Side-chain replacements in a nanobody designed against an Anaerosolibacter transcriptional repressor

The starting design was a 118-residue nanobody (VHH), modelled against a mostly helical surface of a transcriptional repressor from Anaerosolibacter sp. The target sequence may represent a single domain. All structures and binding outcomes described here were predicted by computer, and none was measured. Residues are numbered sequentially along each chain, without antibody-specific numbering.

Target sequence: MKELNFDQKLTRNVELVLQVFQAKPFEIFDVIMLLEDINKDAPMMSQRTAYRAVERLMAIGRITCNDVVKGTRKYKLAEGNYCTLVCGKCGRKEQLEINKEITLYQKIYKDYGFAIRSATVKIYGKCSHAC

Starting design: QVKLEESGGGLVQAGGSLRLSCAASGSLSRFSLVGWFRQAPGKEREFVADIGIVSGGTYYADSVKGRFTIYRDNYKNTVYLQMNSLKPEDTAVYYCNAALYDSDDEYWGQGTQVTVSS

Folding the sequences together gives this model.
């Protein structure tokens, strides 16, 4: 079975922005910080091009909007694929890494012809522990 | 093959308001950014405002911050530019631009004239 390639060919500019996040995987960026890093030696990227790249990276799930500080959006590298389990009784939340979600994406594509660009998963249930 | 149709331009007195519309022939979900540029006679085309289709994030040129508001209508595949406190220097042809989500391609409308008289 071929794996679906969710790292589809990125344009040059989107790759440049992704590389900034990947070089500092725990740092939180705004667009100005991204541009300062990319343009440090020469002007390589306009502000609009950076906005476009960030929008693409969020849409494919490679980065997330972490916060809004004083009207400025903050972004970070998405750390793997997680779902959140929410207990309907006690409200406890657990994060589970979704190794199986790649297989589900392939099944959805095969069965429905639907190419998933990104997904957010919340699972509501009841934990087996005494709440 | 994407078509963008602008409307809402016209003549308005300084201090007045207009709302521009950009209707896409298909779903907005194909785009990362939809926004507005403007070009006055004898000047280069300049950025005015963008909205991120997935994020809802808005971006403005400094010359229009606080006066212009960009937003989308979830029901109509349409992006709007609300222009308040208009000044004669806002006089230009306003172009809708839609940047594709999965390539460097983008599409332009044919433009709508905005004229602000004193």
């Amino acid at each position: 079975m071929k794996e679906l390639n969710f790292d589809q060919k990125l344009t040059r500019n989107v790759e440049l922005v992704l590389q900034v996040f990947q070089a500092k995987p725990f740092e939180i960026f705004d667009v100005i910080m991204l541009l300062e890093d990319i343009n440090k030696d020469a002007p390589m990227m306009s502000q609009r091009t950076a906005y476009r790249a960030v929008e693409r990276l969020m849409a494919i799930g490679r980065i997330t909007c972490n916060d809004v500080v004083k009207g400025t959006r903050k972004y970070k590298l998405a750390e793997g694929n997680y779902c959140t389990l929410v207990c309907g009784k006690c409200g406890r939340k657990e994060q589970l890494e979704i190794n199986k979600e790649i297989t589900l994406y392939q099944k959805i594509y095969k069965d429905y012809g639907f190419a998933i660009r990104s997904a957010t998963v919340k699972i509501y249930g009841k934990c087996s522990h005494a709440c | 093959q994407v078509k963008l149709e602008e409307s809402g331009g016209g003549l308005v007195q300084a201090g007045g308001s207009l709302r521009l519309s950009c209707a896409a022939s298909g779903s907005l979900s194909r785009f990362s950014l939809v926004g507005w540029f403007r070009q006055a006679p004898g000047k280069e085309r300049e950025f005015v405002a963008d909205i991120g289709i997935v994020s809802g994030g808005t971006y403005y040129a400094d010359s229009v911050k606080g006066r212009f508001t960009i937003y989308r209508d979830n029901y109509k595949n349409t992006v709007y530019l609300q222009m308040n406190s208009l000044k004669p220097e806002d006089t230009a042809v306003y172009y809708c631009n839609a940047a594709l989500y999965d390539s460097d391609d983008e599409y332009w409308g044919q433009g709508t004239q905005v004229t602000v008289s004193s």

The binder surrounded target R48 with salt bridges from D50 and E106, a hydrogen bond from N97 and packing from F37. Binder L33, in CDR1, lay against target R48, Y51, R52 and E55. The CDR3 backbone hydrogen-bonded to target R52 and R56, while S55 and Y59 of CDR2 hydrogen-bonded to target E55. Each trial was built on and compared with the best design so far, called the reference. All replacements were in the binder.

The first trial, V54A/S55E, altered CDR2, where V54 had grazed target A59 and S55 had hydrogen-bonded to target E55. The variant was predicted to lower affinity. It could not be placed reliably on the target. Glutamate may have been too long for a close approach to target E55, and it could not donate the hydrogen bond that serine could, but the shortened side chain at position 54 may also have contributed.

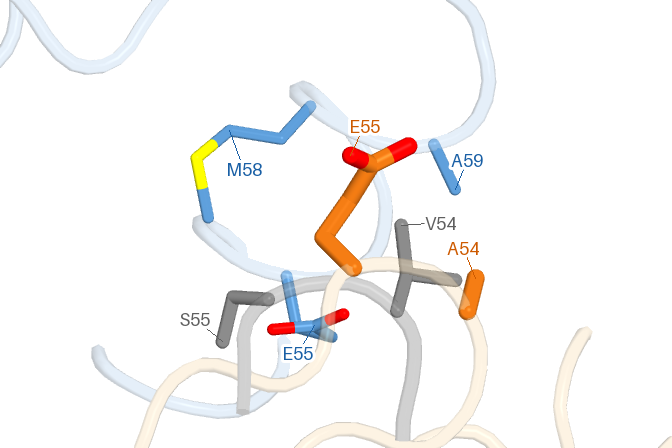
V54A/S55E beside target E55, M58 and A59, with old side chains in gray, new ones in orange and target residues in blue. In every panel, a dashed line is a polar contact in that particular model; some don't hold up in repeat predictions, and the text doesn't count them.

Trial 2, S55T, replaced only the serine bonded to target E55. The binder's modelled hold on the target was stronger, and the variant became the reference. T55 kept that hydrogen bond, added backbone hydrogen bonds to target E55 and R73, and packed against target E55 and M58. Binder V54 gained a backbone hydrogen bond to target E55 and contact with M58, and binder S32 met target E55, although binder Y59 lost its bond to that glutamate. Threonine retains the hydroxyl and adds a methyl group, which probably helped CDR2 seat more closely.

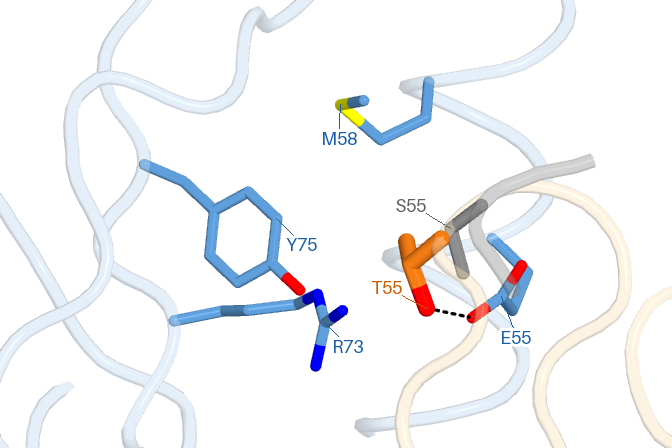
S55T with target E55, M58, R73 and Y75.

Trial 3 combined S29Y/D102E. S29 in CDR1 had no consistent target contact, and D102 in CDR3 only brushed target R56. With both applied, binding was expected to weaken. No dependable binding geometry emerged, and the sparse original contacts did not explain the loss.

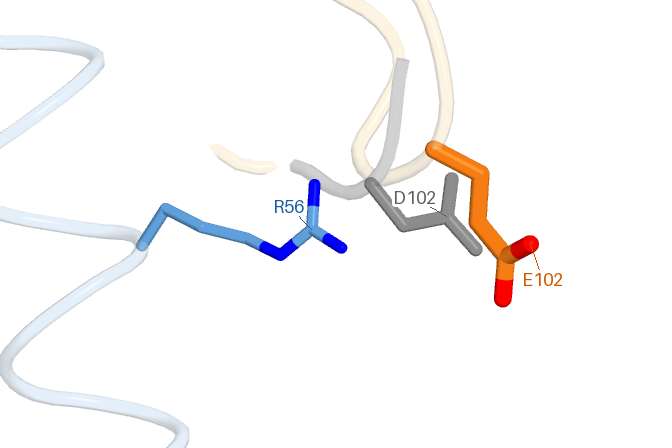
D102E near target R56.

Trial 4, R30S/T55S, replaced a CDR1 arginine with no regular target contact and the threonine that engaged target E55, M58 and R73. The computed result was a loss in affinity. The variant's position on the target was uncertain. The loss agreed with the preference for threonine in trial 2, although an effect of R30S could not be excluded.

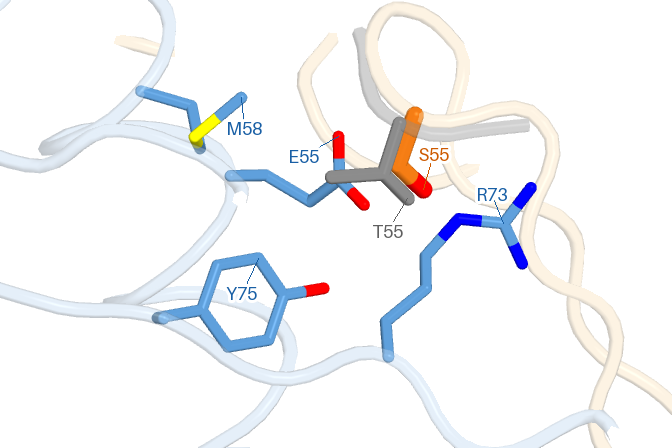
T55S laid onto the earlier design's pose, with target E55, M58, R73 and Y75.

Trial 5, T55Y/D104Q, changed the same threonine together with D104 in CDR3, which rested on target T11 and hydrogen-bonded to target R52 through its backbone. The variant was predicted to bind much less strongly. It yielded no trustworthy complex. A tyrosine ring may not have fitted where threonine sat, and D104Q removed a negative charge near an arginine-rich surface, so either could have been responsible.

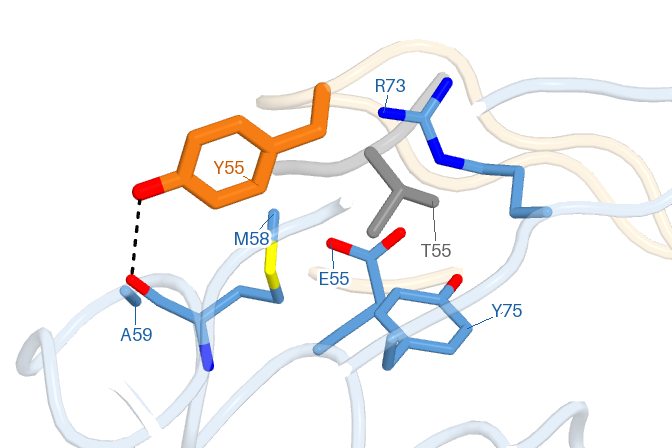
T55Y among target E55, M58, A59, R73 and Y75.

Trial 6, N97R/D102Q, altered two CDR3 residues: N97 hydrogen-bonded to target R48, and D102 lay at the edge of target R56. The prediction classed the variant as strongly affinity-lowering. Its binding geometry was unresolved. A long cation beside target R48 was a plausible cause, though the lost charge at position 102 was not tested alone.

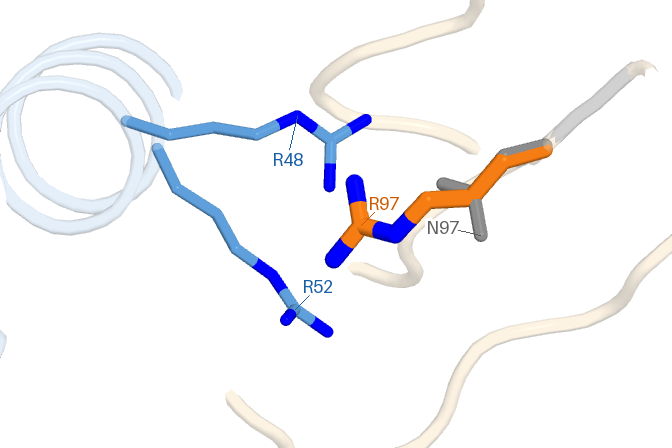
N97R laid onto the earlier design's pose, with target R48 and R52.

Trial 7, G52A, added a methyl group to a CDR2 glycine in marginal contact with target E55. The binder's predicted hold was weaker. No reliable pose was found. Since this was the only replacement, the position probably needed either the space that glycine leaves or a backbone conformation that it favors.

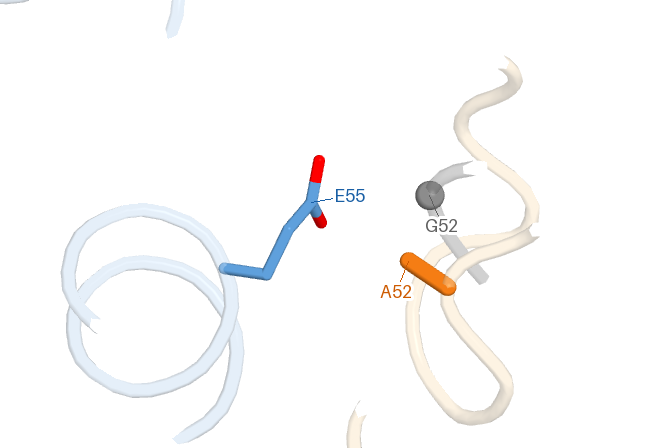
G52A next to target E55.

In trial 8, L33D/Y59L, the original L33 packed against target R48, Y51 and R52, and Y59 of CDR2 against target Y51. The association was expected to weaken. The variant could not be positioned with confidence. Both replacements reduced the nonpolar surface offered to target Y51, and any attraction between aspartate and the nearby arginines apparently did not compensate. Their separate effects were unknown.

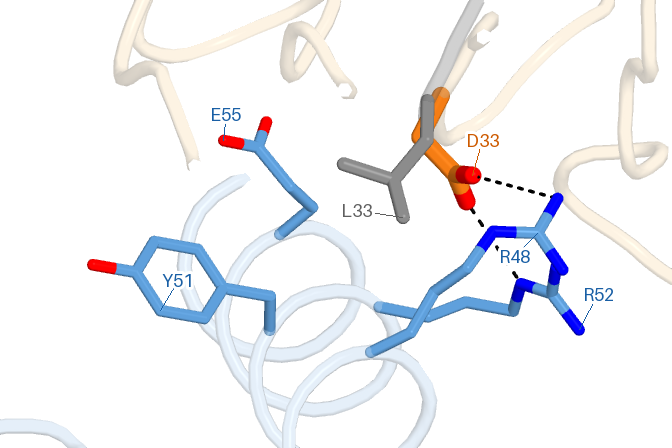
L33D facing target R48, Y51, R52 and E55.

Trial 9, G52V/D105E, replaced the glycine bordering target E55 and a CDR3 aspartate whose backbone hydrogen-bonded to target R52. The calculation gave a large loss in affinity. It produced no credible bound arrangement. Branched valine would be expected to aggravate any crowding or backbone strain caused by alanine in trial 7, but D105E may have added to the loss.

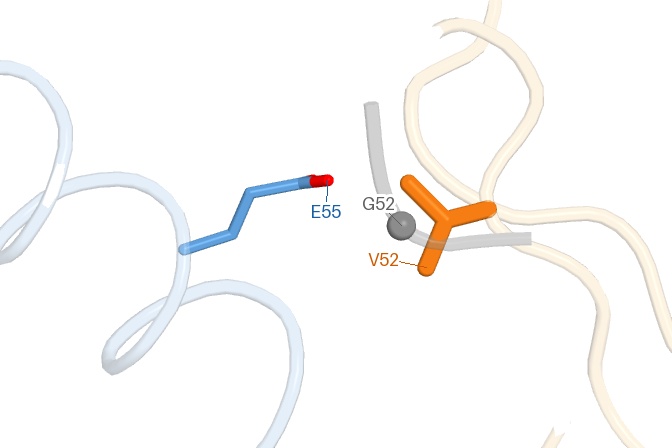
G52V next to target E55.

Trial 10, G56E, replaced another CDR2 glycine, this one just within reach of target R73. The variant was predicted to bind about as strongly, and it was not carried forward. The new glutamate made only glancing contact with target R73 and no salt bridge, while binder D104 lost its contact with target T11. The position appeared peripheral enough to accept a side chain without benefiting from it.

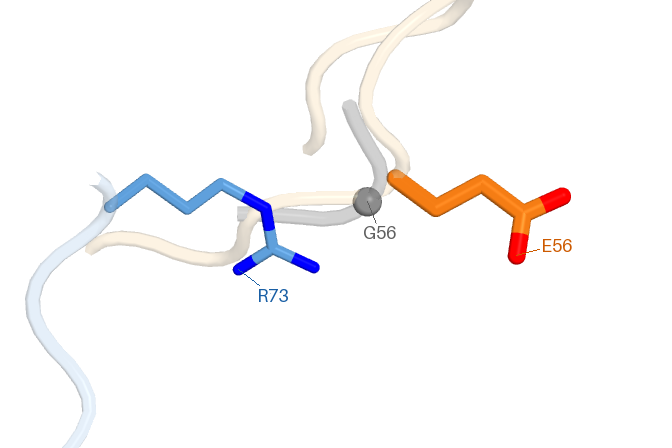
G56E near target R73.

Trial 11, L100A/Y101L, changed adjacent CDR3 residues. L100 hydrogen-bonded to target R52 through its backbone, and Y101 packed against target R56 and A59. The variant was predicted to enhance affinity greatly, and it became the reference, with T55 retained. A100 preserved the backbone bond, which did not require a leucine side chain. L101 kept both packing contacts and added one with target E55. Leucine may have fitted the helix surface better than a flat ring, or alanine may have let the loop settle; the trial did not separate these possibilities.

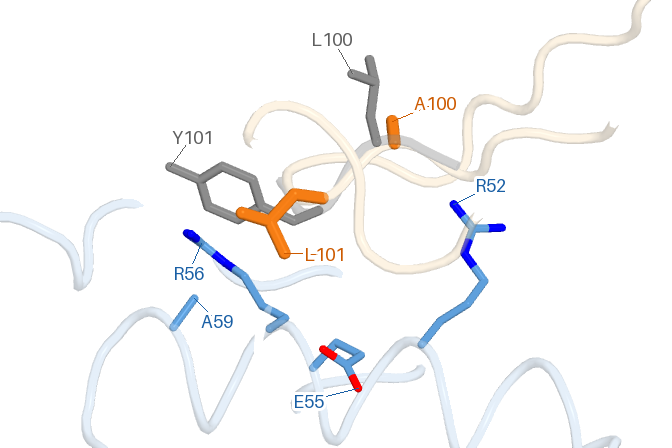
L100A/Y101L with target R52, E55, R56 and A59.

Trial 12, D102E, lengthened the aspartate that skirted target R56. The binder's modelled hold was essentially unchanged, and the reference was kept. E102 packed against target R56 and formed a salt bridge with it. Such a pair, if exposed to solvent, may repay little more than the cost of ordering two flexible side chains. This tolerance pointed toward S29Y as the cause of the loss in trial 3, although the reference had changed in between.

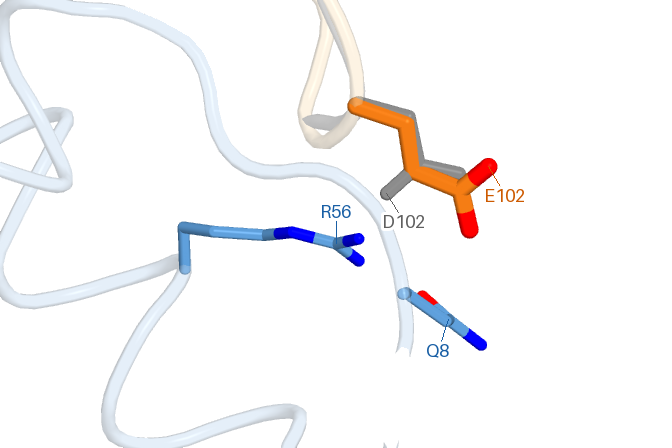
D102E with target Q8 and R56.

Trial 13, E106D, shortened a CDR3 glutamate that, in the reference, formed salt bridges with target R48 and R52. Binding was expected to persist at about the same strength, and the replacement was not adopted. D106 kept both bridges, suggesting that the arginines could accommodate a carboxylate of either length.

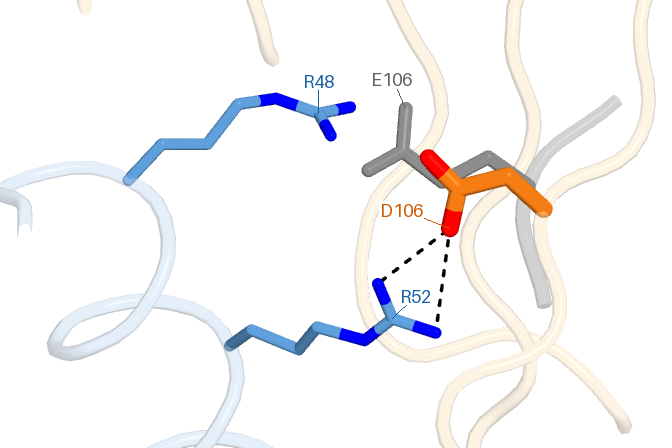
E106D with target R48 and R52.

Trial 14, D102E/S103T, altered the aspartate beside target R56 and a CDR3 serine whose backbone hydrogen-bonded to target R52. The computed affinity showed little change, and the reference stood. E102 again packed and paired with target R56, and T103 kept the backbone bond. The added methyl group made no new contact, consistent with a position that acted mainly through its main chain.

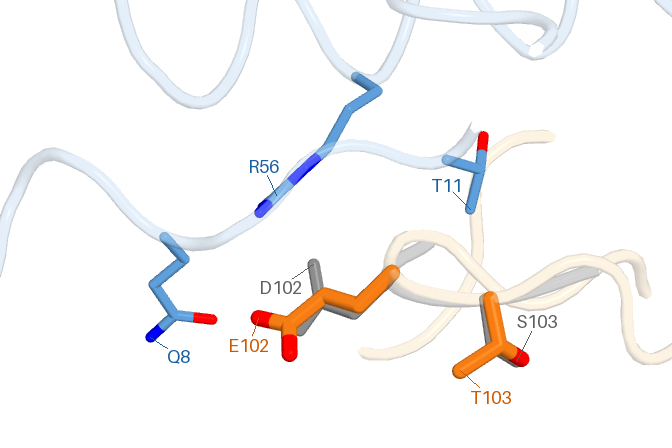
D102E/S103T with target Q8, T11 and R56.

Trial 15, L101R, replaced the leucine lying across target E55, R56 and A59. The variant was predicted to bind far less strongly. R101 made only slight contact with target R56. Binder S32, I53 and V54 also lost packing or backbone bonds to target E55, which instead met binder L33 and Y59. Both tyrosine and leucine had packed here, so a cation next to target R56 was probably a poor substitute for a largely nonpolar side chain, with effects that spread to the other loops.

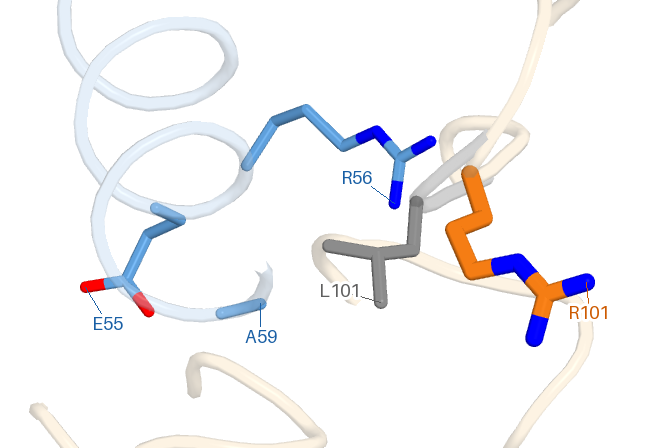
L101R with target E55, R56 and A59.

Trial 16, T55R/D102Q, replaced the threonine contacting target E55, M58 and R73 and the aspartate near target R56. The prediction marked the variant as sharply affinity-lowering. No reliable complex was obtained. Arginine might have paired with target E55, but every variant with a long or bulky residue at binder position 55 fared worse whatever its charge, which suggested limited room. Each carried a second replacement, however, and D102Q was also present in the large loss of trial 6.

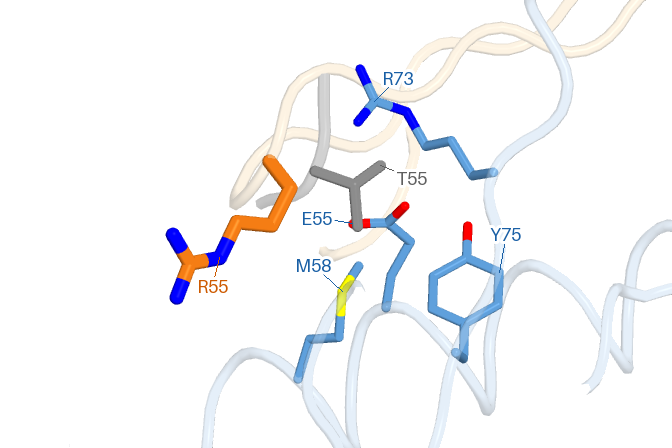
T55R among target E55, M58, R73 and Y75.

The best design overall was that of trial 11, carrying S55T/L100A/Y101L. It was predicted to bind far better than the starting design, with moderate confidence in its modelled interface.

Final design: QVKLEESGGGLVQAGGSLRLSCAASGSLSRFSLVGWFRQAPGKEREFVADIGIVTGGTYYADSVKGRFTIYRDNYKNTVYLQMNSLKPEDTAVYYCNAAALDSDDEYWGQGTQVTVSS

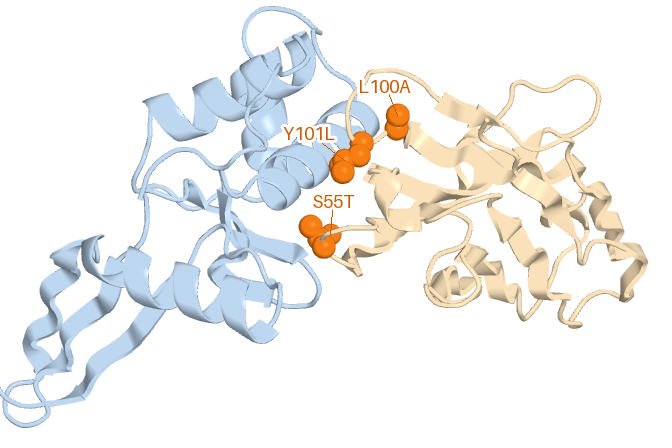
The final complex, with the target in pale blue, the binder in pale orange and side chains that differ from the start as orange spheres.

The predictions favored a binder built around the helical target residues R48, Y51, R52 and E55 and the neighboring R56, M58 and A59. Target R48 was met by acidic side chains at binder positions 50 and 106, with either glutamate or aspartate serving at 106, and by neutral N97 and F37. Target R52 was held largely by the CDR3 backbone, and target Y51 by the packing of binder L33 and Y59. Around target E55, the preferred binder residues were glycine at 52, the small hydroxyl-bearing threonine at 55, and nonpolar leucine at 101 together with alanine at 100. Glutamate at binder position 56 or 102 brought no predicted gain. The predictions disfavored a side chain at binder position 52 and arginine at 101. Less certainly, because these came in pairs, they also disfavored long or bulky residues at 55, arginine at 97 and loss of the nonpolar packing against target Y51.